An arginine on one helix of the target, a bacterial nucleotidyl transferase of the AbiEii/AbiGii toxin family, offers a binder both a positive charge and a long stem to lean against. All structures and binding effects here are computed from models, not measured.

Target sequence: MELQKKLVNLCAALNRAGIKYVVVGGCAVILHGYFRTTHDIDLLVEPSLENIRRLKKALYAFLGSDEVFDIRDDDIMRYAVVRFAPESEAIAIDLIGKIGKITFETTTNDIEEVEIEGIKIPVYGLTTLIETKKGVRAKEDLLFLRCKKEYIEREHK

Starting binder, 86 residues: QEEREFDDYIRFIPAGGKPTLEDVLDLLDIAGVDVDEDVEKVIADLLEDMDAAINEDDEDEDLVFDAYFQDSNGKEFRLTIELIKN

Predicted structure:
């Protein structure tokens, strides 16, 4: 199954359940138009108990895997990343409550919306992506993101 | 205001295995860790220890692995990987 189709279907399920989330990481860079692959879907989520419990129900309904219930309600507040990789899927779903100082609530003014097949997908904006990516593996992504940001700024003048 | 936000980095809920080196490096990138060659070596050693423990552990119990390291900026981190067994 192609990553884009899995991402779109997951986001459709999350939208129907009213989950507070933003796509981050490699999928966010791809959604901004960078041509590369990934096998993870990374979600920055609002870490309240209400949102997490609703998220777990939505994931269970989407995946049908009892392994969803191994995610503790407070894991998102205790761990930087909770990776959920059920055997029934070829792709991992990463749940993140905070990236450095950035939370769901602090990033709401730099969330972009990408629409694919009628599904509206909230994605980190270019500025937030540039600010959060680090390390040697981020260099190619950063080059793309900076070039795209400069291109958009020239075109929107 | 001291925090655990970097003490327990990853809870891995796998259906049947340990993460690869690439998986862990991807997660550290998302978490904002500035990965260099020394960090990669620490993680590779941790994964080798996990392989040894998994091969010896026939019981159905969760395994917890910790590694401590500094990134290239001098920030200290604790990587915890918890493997949930079926």
């Amino acid at each position: 199954m192609e990553l884009q189709k899995k991402l779109v279907n997951l986001c459709a399920a999350l939208n129907r359940a009213g989950i507070k989330y933003v796509v981050v990481g490699g999928c966010a860079v791809i959604l901004h138009g960078y041509f590369r692959t990934t096998h993870d879907i990374d979600l920055l989520v609002e870490p309240s108990l209400e949102n997490i419990r609703r998220l777990k129900k939505a994931l269970y309904a989407f995946l049908g895997s009892d392994e969803v219930f191994d995610i503790r309600d407070d894991d998102i507040m205790r761990y930087a990343v909770v990776r959920f990789a059920p055997e029934s899927e070829a792709i991992a779903i990463d749940l993140i409550g905070k990236i450095g100082k950035i939370t769901f609530e602090t990033t709401t003014n730099d969330i972009e919306e990408v629409e694919i097949e009628g599904i509206k997908i909230p994605v980190y904006g270019l500025t937030t992506l540039i600010e959060t990516k680090k390390g040697v593996r981020a260099k190619e992504d950063l080059l793309f993101l900076r070039c795209k940001k400069e291109y958009i700024e020239r075109e929107h003048k | 205001q001291e925090e655990r936000e970097f003490d327990d980095y990853i809870r891995f809920i796998p259906a049947g295995g340990k993460p690869t080196l690439e998986d862990v490096l991807d997660l550290l990138d998302i978490a904002g860790v500035d990965v260099d060659e020394d960090v990669e070596k620490v993680i590779a050693d941790l994964l080798e220890d996990m392989d040894a423990a998994i091969n010896e552990d026939d019981e159905d119990e969760d395994l917890v692995f910790d590694a401590y390291f500094q990134d290239s900026n001098g920030k200290e981190f604790r990587l915890t990987i918890e493997l949930i067994k079926n």

That arginine is target R137, and it faces the binder's first helix. The binder's first strand pairs with the target strand around V81 and R83. Each step alters the template, the best design so far. Changed residues belong to the binder, and the partners they touch belong to the target.

Problem: E22 forms a salt bridge with R137, loop residue D34 grazes G135 and V136, and E82 bridges to R72. Could E22D, D34E and E82K give the binder a tighter hold?

Solution: No, the predicted hold stays similar, and the template stands. E34 rests on G135, but both bridges go, as do binder A15's contacts. Neither bridge appears indispensable.

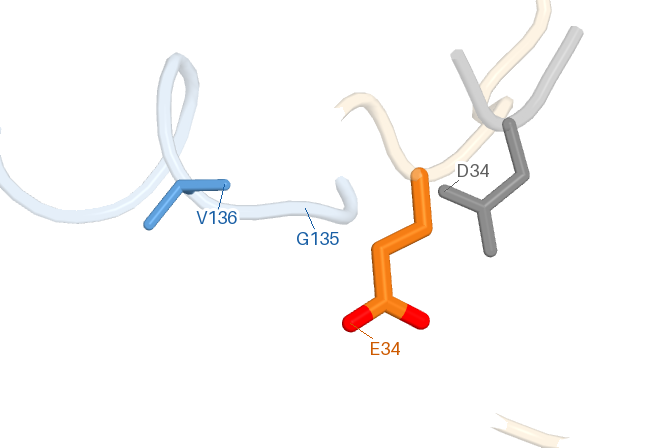
D34E beside target G135 and V136, with the old side chain gray, the new one orange and target residues blue. Only one of the repeated predictions is pictured each time, with dashes for its possible hydrogen bonds; some don't hold up in repeat predictions, and the text doesn't count them.

Problem: Loop residue A15 bonds to the A85 backbone and touches P86 and E87, while helix residue L27 lies against V81, R83 and D94. How would A15H and L27V change engagement with the target?

Solution: They strengthen predicted engagement, and this becomes the template. H15 touches E87, and V27 keeps V81 and R83. These sparser contacts do not explain the gain, and neither change can be credited alone.

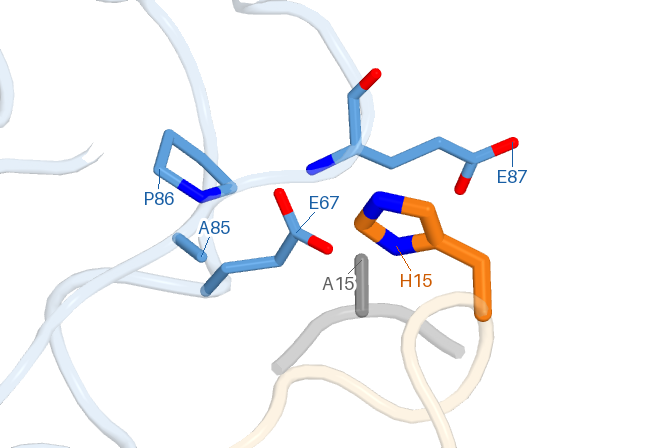
A15H with target E67, A85, P86 and E87.

Problem: Strand residue I10 skims V81, helix residue I30 sits against D42, V81 and I96, and E82 pairs with R72. Do I10M, I30E and E82R impair binding?

Solution: Yes, predicted binding is impaired, and the binder cannot be placed reliably. E30 beside acidic D42 and R82 beside basic R72 may be repelled, though M10 could also contribute.

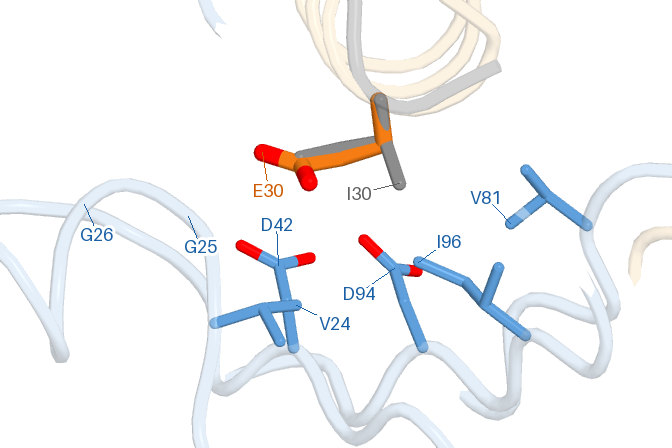
I30E among target D42, V81, D94 and I96.

Problem: On the first helix, D29 bridges to R137 and I30 contacts D42, V81 and I96. Does predicted binding get worse or better with D29Y and I30Y?

Solution: Worse, most likely. Y29 reaches K134, G135 and V136, and Y30 hydrogen-bonds to G25 and D42. Yet R137 loses binder E22, L25, D29 and V35, suggesting that the bulky rings displace the helix.

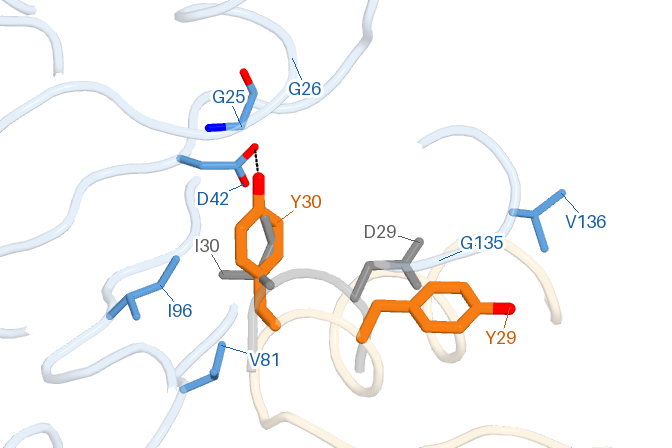
D29Y and I30Y near target G25, D42, I96, G135 and V136.

Problem: E3 has no lasting contact, while E22 and E82 pair with R137 and R72. How does the E3S, E22L, E82A variant fare against the template?

Solution: It is predicted to fare worse. S3 and L22 stay free, A82 grazes Y79, and binder H15 and V35 lose contacts. Losing both bridges was tolerated earlier, so the difference may be that D22 still kept a negative charge near R137.

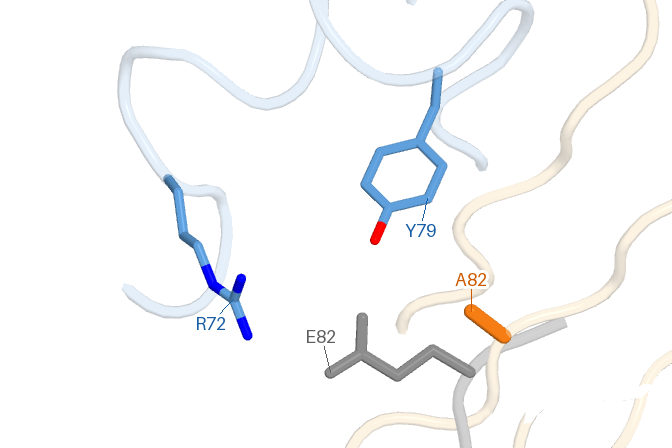
E82A near target R72 and Y79.

Problem: Loop residue D36 makes no stable contact. Describe how the D36N variant binds compared with the template.

Solution: It is expected to bind about as the template does and is not kept. N36 is also out of contact, so this charge probably matters little.

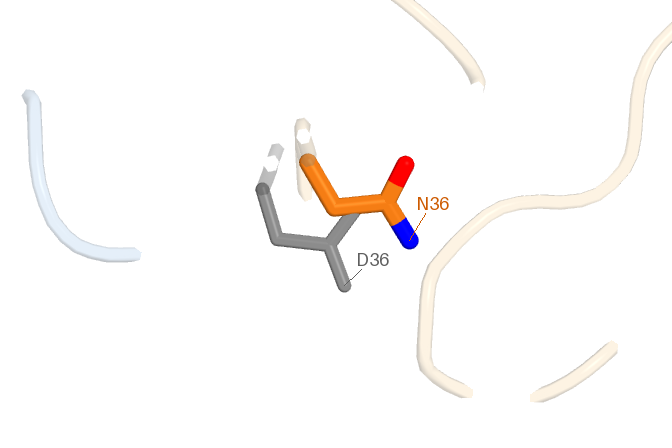
D36N, with no target residue close enough to draw.

Problem: F6, in the opening loop, has no regular partner. Could F6Y tighten the hold?

Solution: No, the modelled hold stays similar, and the template stands. The added hydroxyl finds no partner either.

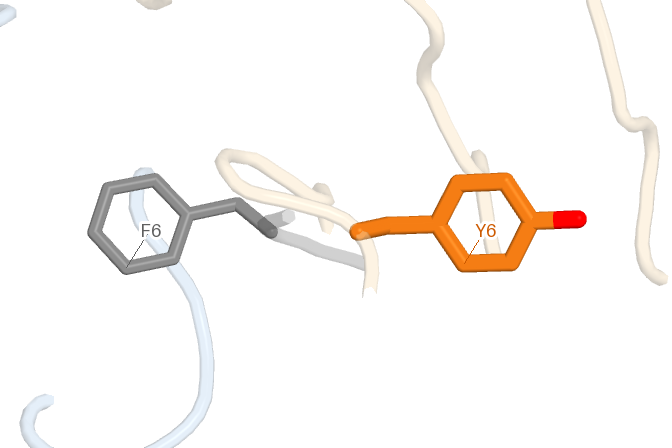
F6Y, with the old binder laid onto the new pose and no target residue nearby.

Problem: Helix residue D26 bridges to R137 but lies near the like charge of D40. How would D26P change engagement?

Solution: It weakens predicted engagement. P26 only brushes D40 and R83, and R137 also loses binder E22 and V35. Proline removes the charge and lacks a backbone NH, so it may distort the helix as well.

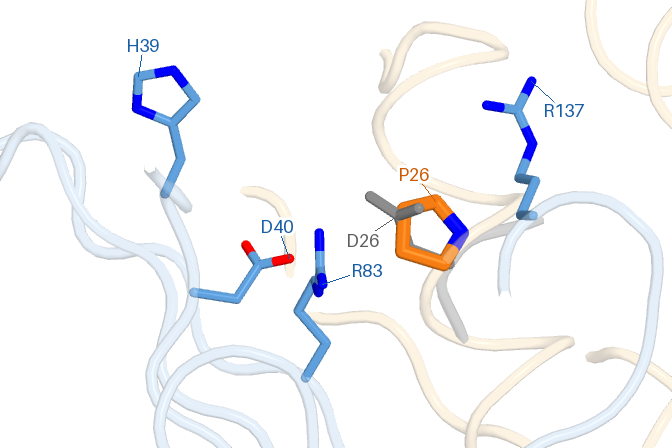
D26P with target H39, D40, R83 and R137.

Problem: I10, on the first strand, only skims V81. Does I10N impair binding?

Solution: Yes, predicted binding is severely impaired, with no dependable placement. So slight a contact cannot explain this. Isoleucine favors strands and may support the binder's own fold in a way polar asparagine cannot.

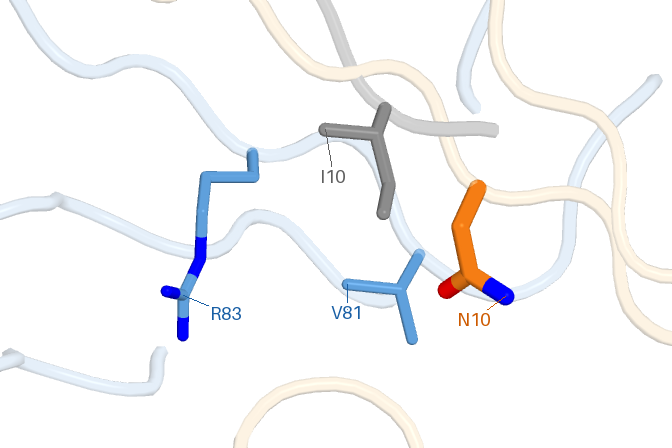
I10N near target V81 and R83, with the variant laid onto the earlier design's pose.

Problem: F6 is free, strand residue Y9 leans on Y79, and D34 rests on G135. Do F6G, Y9W and D34E make predicted binding worse or better?

Solution: Worse, most likely. W9 keeps Y79, both it and G6 bond to the A80 backbone, and binder D7 and D23 gain K98 and H39. However, E34 leaves G135 and binder E22 leaves R137, perhaps reflecting a shift away from that side of the site.

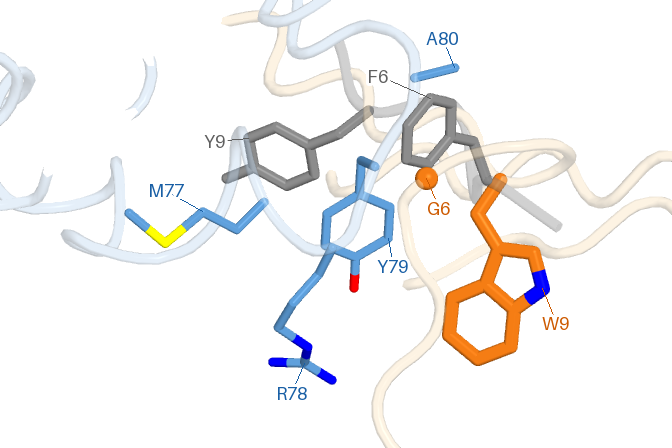
Y9W and F6G by target R78, Y79 and A80, with the old binder laid onto the new pose.

Problem: In the template, strand residue F12 and second-helix residue K41 lack steady partners, while loop residue V35 touches R137. How does the F12Y, V35I, K41S variant fare?

Solution: It fares far better in the prediction and becomes the template. Y12 lies against R83, I35 stays on R137, and S41 is free. Binder I30 gains D94 as V27 loses V81. Closer packing around the arginines may help, but no change is isolated.

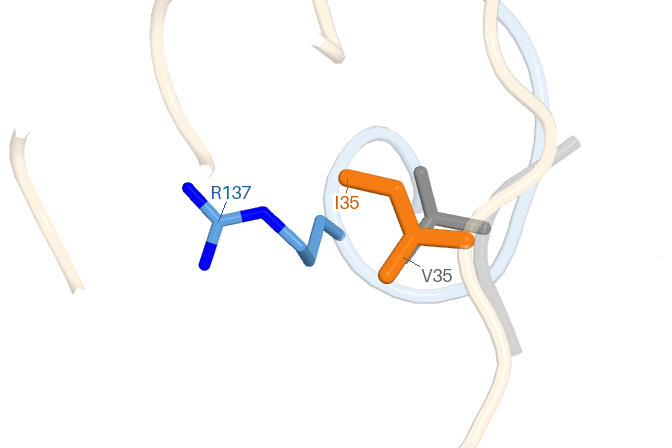
V35I beside target R137.

Problem: Helix residue L25 lies against R137. Describe how the L25A variant binds compared with the template.

Solution: It is predicted to bind much more weakly. A25 scarcely reaches R137, while binder I30 loses D94 and D34 loses K134. Leucine probably covers the arginine's nonpolar stem and helps seat the helix.

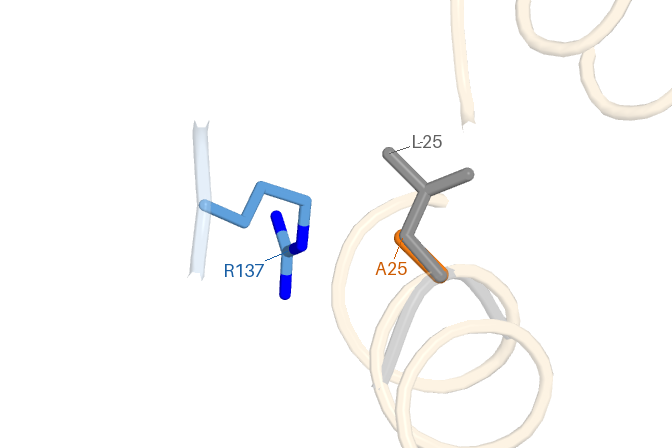
L25A beside target R137.

Problem: Strand residue R11 bridges to D75, touches Y79 and V82, bonds to the backbones of D70, V81 and R83, and sits near positive R72. Could R11D tighten the hold?

Solution: No, the predicted hold is far looser, and no trustworthy pose emerges. Aspartate is probably too short for these side-chain contacts and repelled by D70 and D75.

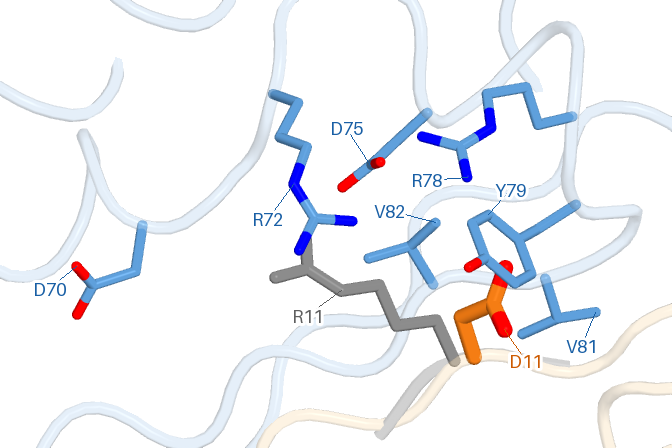
R11D among target D70, R72, D75 and Y79, with the variant laid onto the earlier design's pose.

Problem: Helix residue D23 makes a backbone hydrogen bond to R83. How would D23A change engagement?

Solution: It strengthens predicted engagement, giving a new template. A23 merely grazes R83 and binder H15 loses D70, so contacts do not explain the gain. Alanine's preference for helices may contribute.

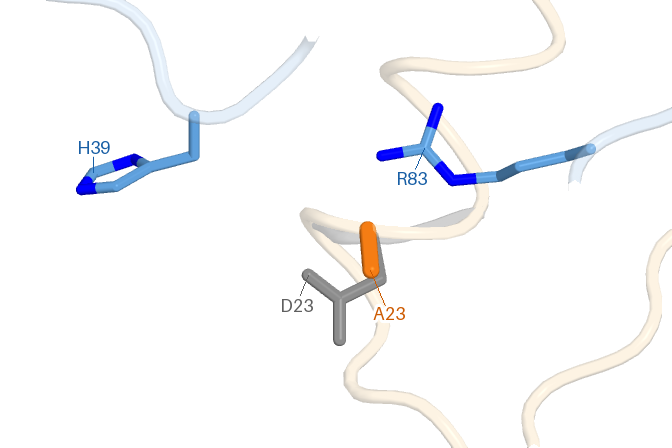
D23A near target H39 and R83.

Problem: Strand residue D8 touches A80 and bridges to K98, I10 skims Y79 and V81, and L63, on the second strand, has no partner. Do D8E, I10V and L63V impair binding?

Solution: Yes, modelled binding is impaired. E8 keeps A80 but loses K98, while V10 and V63 behave much as before. Binder V27 regains V81 and I30 loses D94. The lost bridge or smaller side chains within the fold could be responsible.

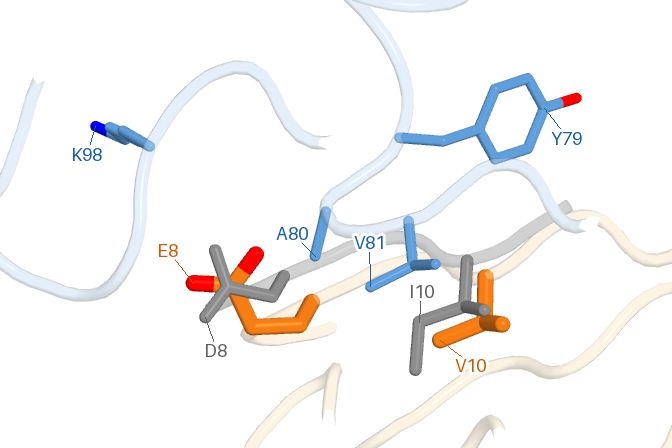
D8E and I10V with target Y79, A80, V81 and K98.

Problem: D8 meets A80 and K98, and I30 nestles among V24, D42, V81, D94 and I96. Does predicted binding get worse or better with D8E and I30T?

Solution: Worse, most likely. E8 keeps only the K98 bridge. T30 hydrogen-bonds to D94 but loses V24 and D42, so it probably fills this partly nonpolar patch less well.

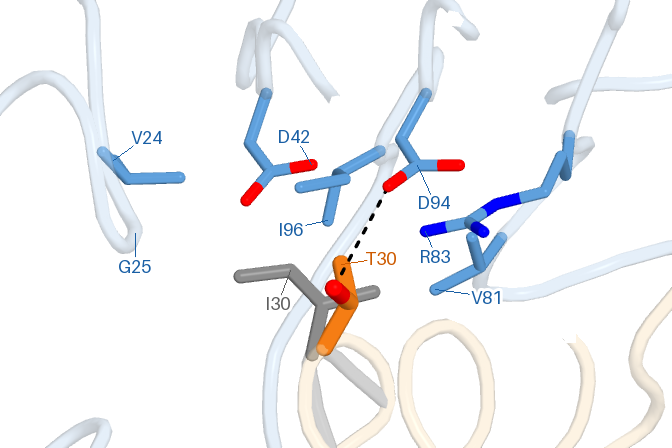
I30T among target V24, D42, V81, D94 and I96.

Problem: D8 again contacts A80 and K98, while loop residues D36 and D57 are free. How does the D8E, D36N, D57A variant fare?

Solution: It fares about equally in the model and is not kept. E8 retains K98, and the other positions remain free. This suggests that D8E's companions caused the losses in the previous two steps.

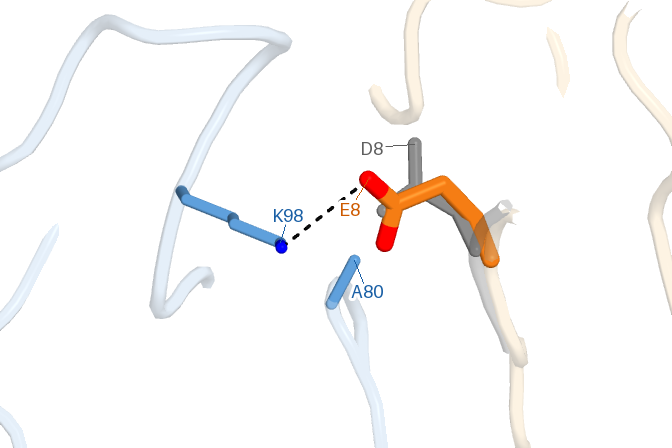
D8E with target A80 and K98.

Problem: R11 bridges to D75 and touches D70, Y79 and V82, strand residue P14 grazes A85, and loop residue G16 grazes A85 and E87. Describe how the R11Y, P14E, G16E variant binds compared with the template.

Solution: It is predicted to bind much more weakly, with no reliable pose. Tyrosine cannot replace arginine's charge, and the new glutamates may be repelled by E87.

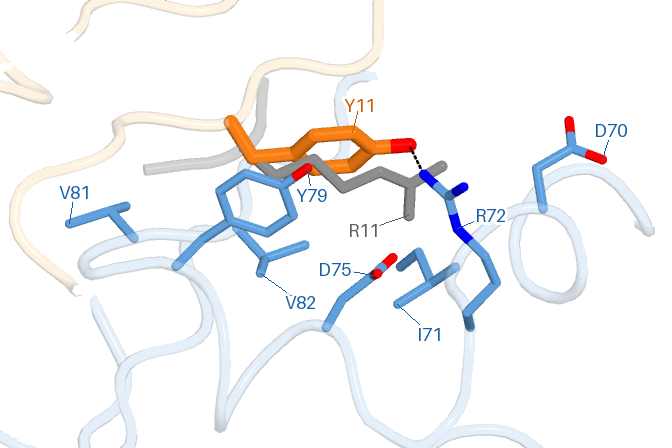
R11Y among target D70, R72, D75 and Y79.

The best design carries A15H, L27V, F12Y, V35I, K41S and D23A, and is predicted to bind far better than the start.

Final binder: QEEREFDDYIRYIPHGGKPTLEAVLDVLDIAGVDIDEDVESVIADLLEDMDAAINEDDEDEDLVFDAYFQDSNGKEFRLTIELIKN

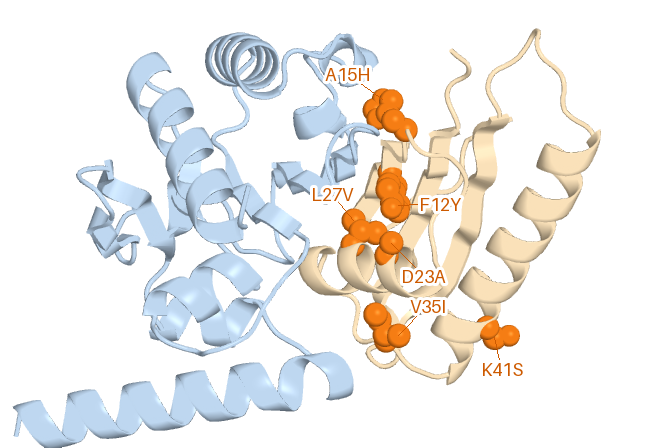
The final complex, with the target pale blue, the binder pale orange and the changed side chains as orange spheres.

The predictions favor a binder strand paired with the target backbone from A80 to A85, with arginine at binder position 11 reaching target D75 and isoleucine retained at 10. Around target R137, they favor nonpolar bulk from binder L25 and I35, alongside acids at 22, 26 and 29. Binder position 30 suits isoleucine against target V24, V81 and I96, while position 23 prefers alanine to aspartate. Binder H15, V27, Y12, I35 and S41 are supported only in their combinations.

The predictions disfavor an acid at binder position 11, asparagine at 10, alanine at 25 and proline at 26. Variants with polar, charged or aromatic residues at 30 also fare worse, and new hydrogen bonds do not appear to repay lost contact with target R137.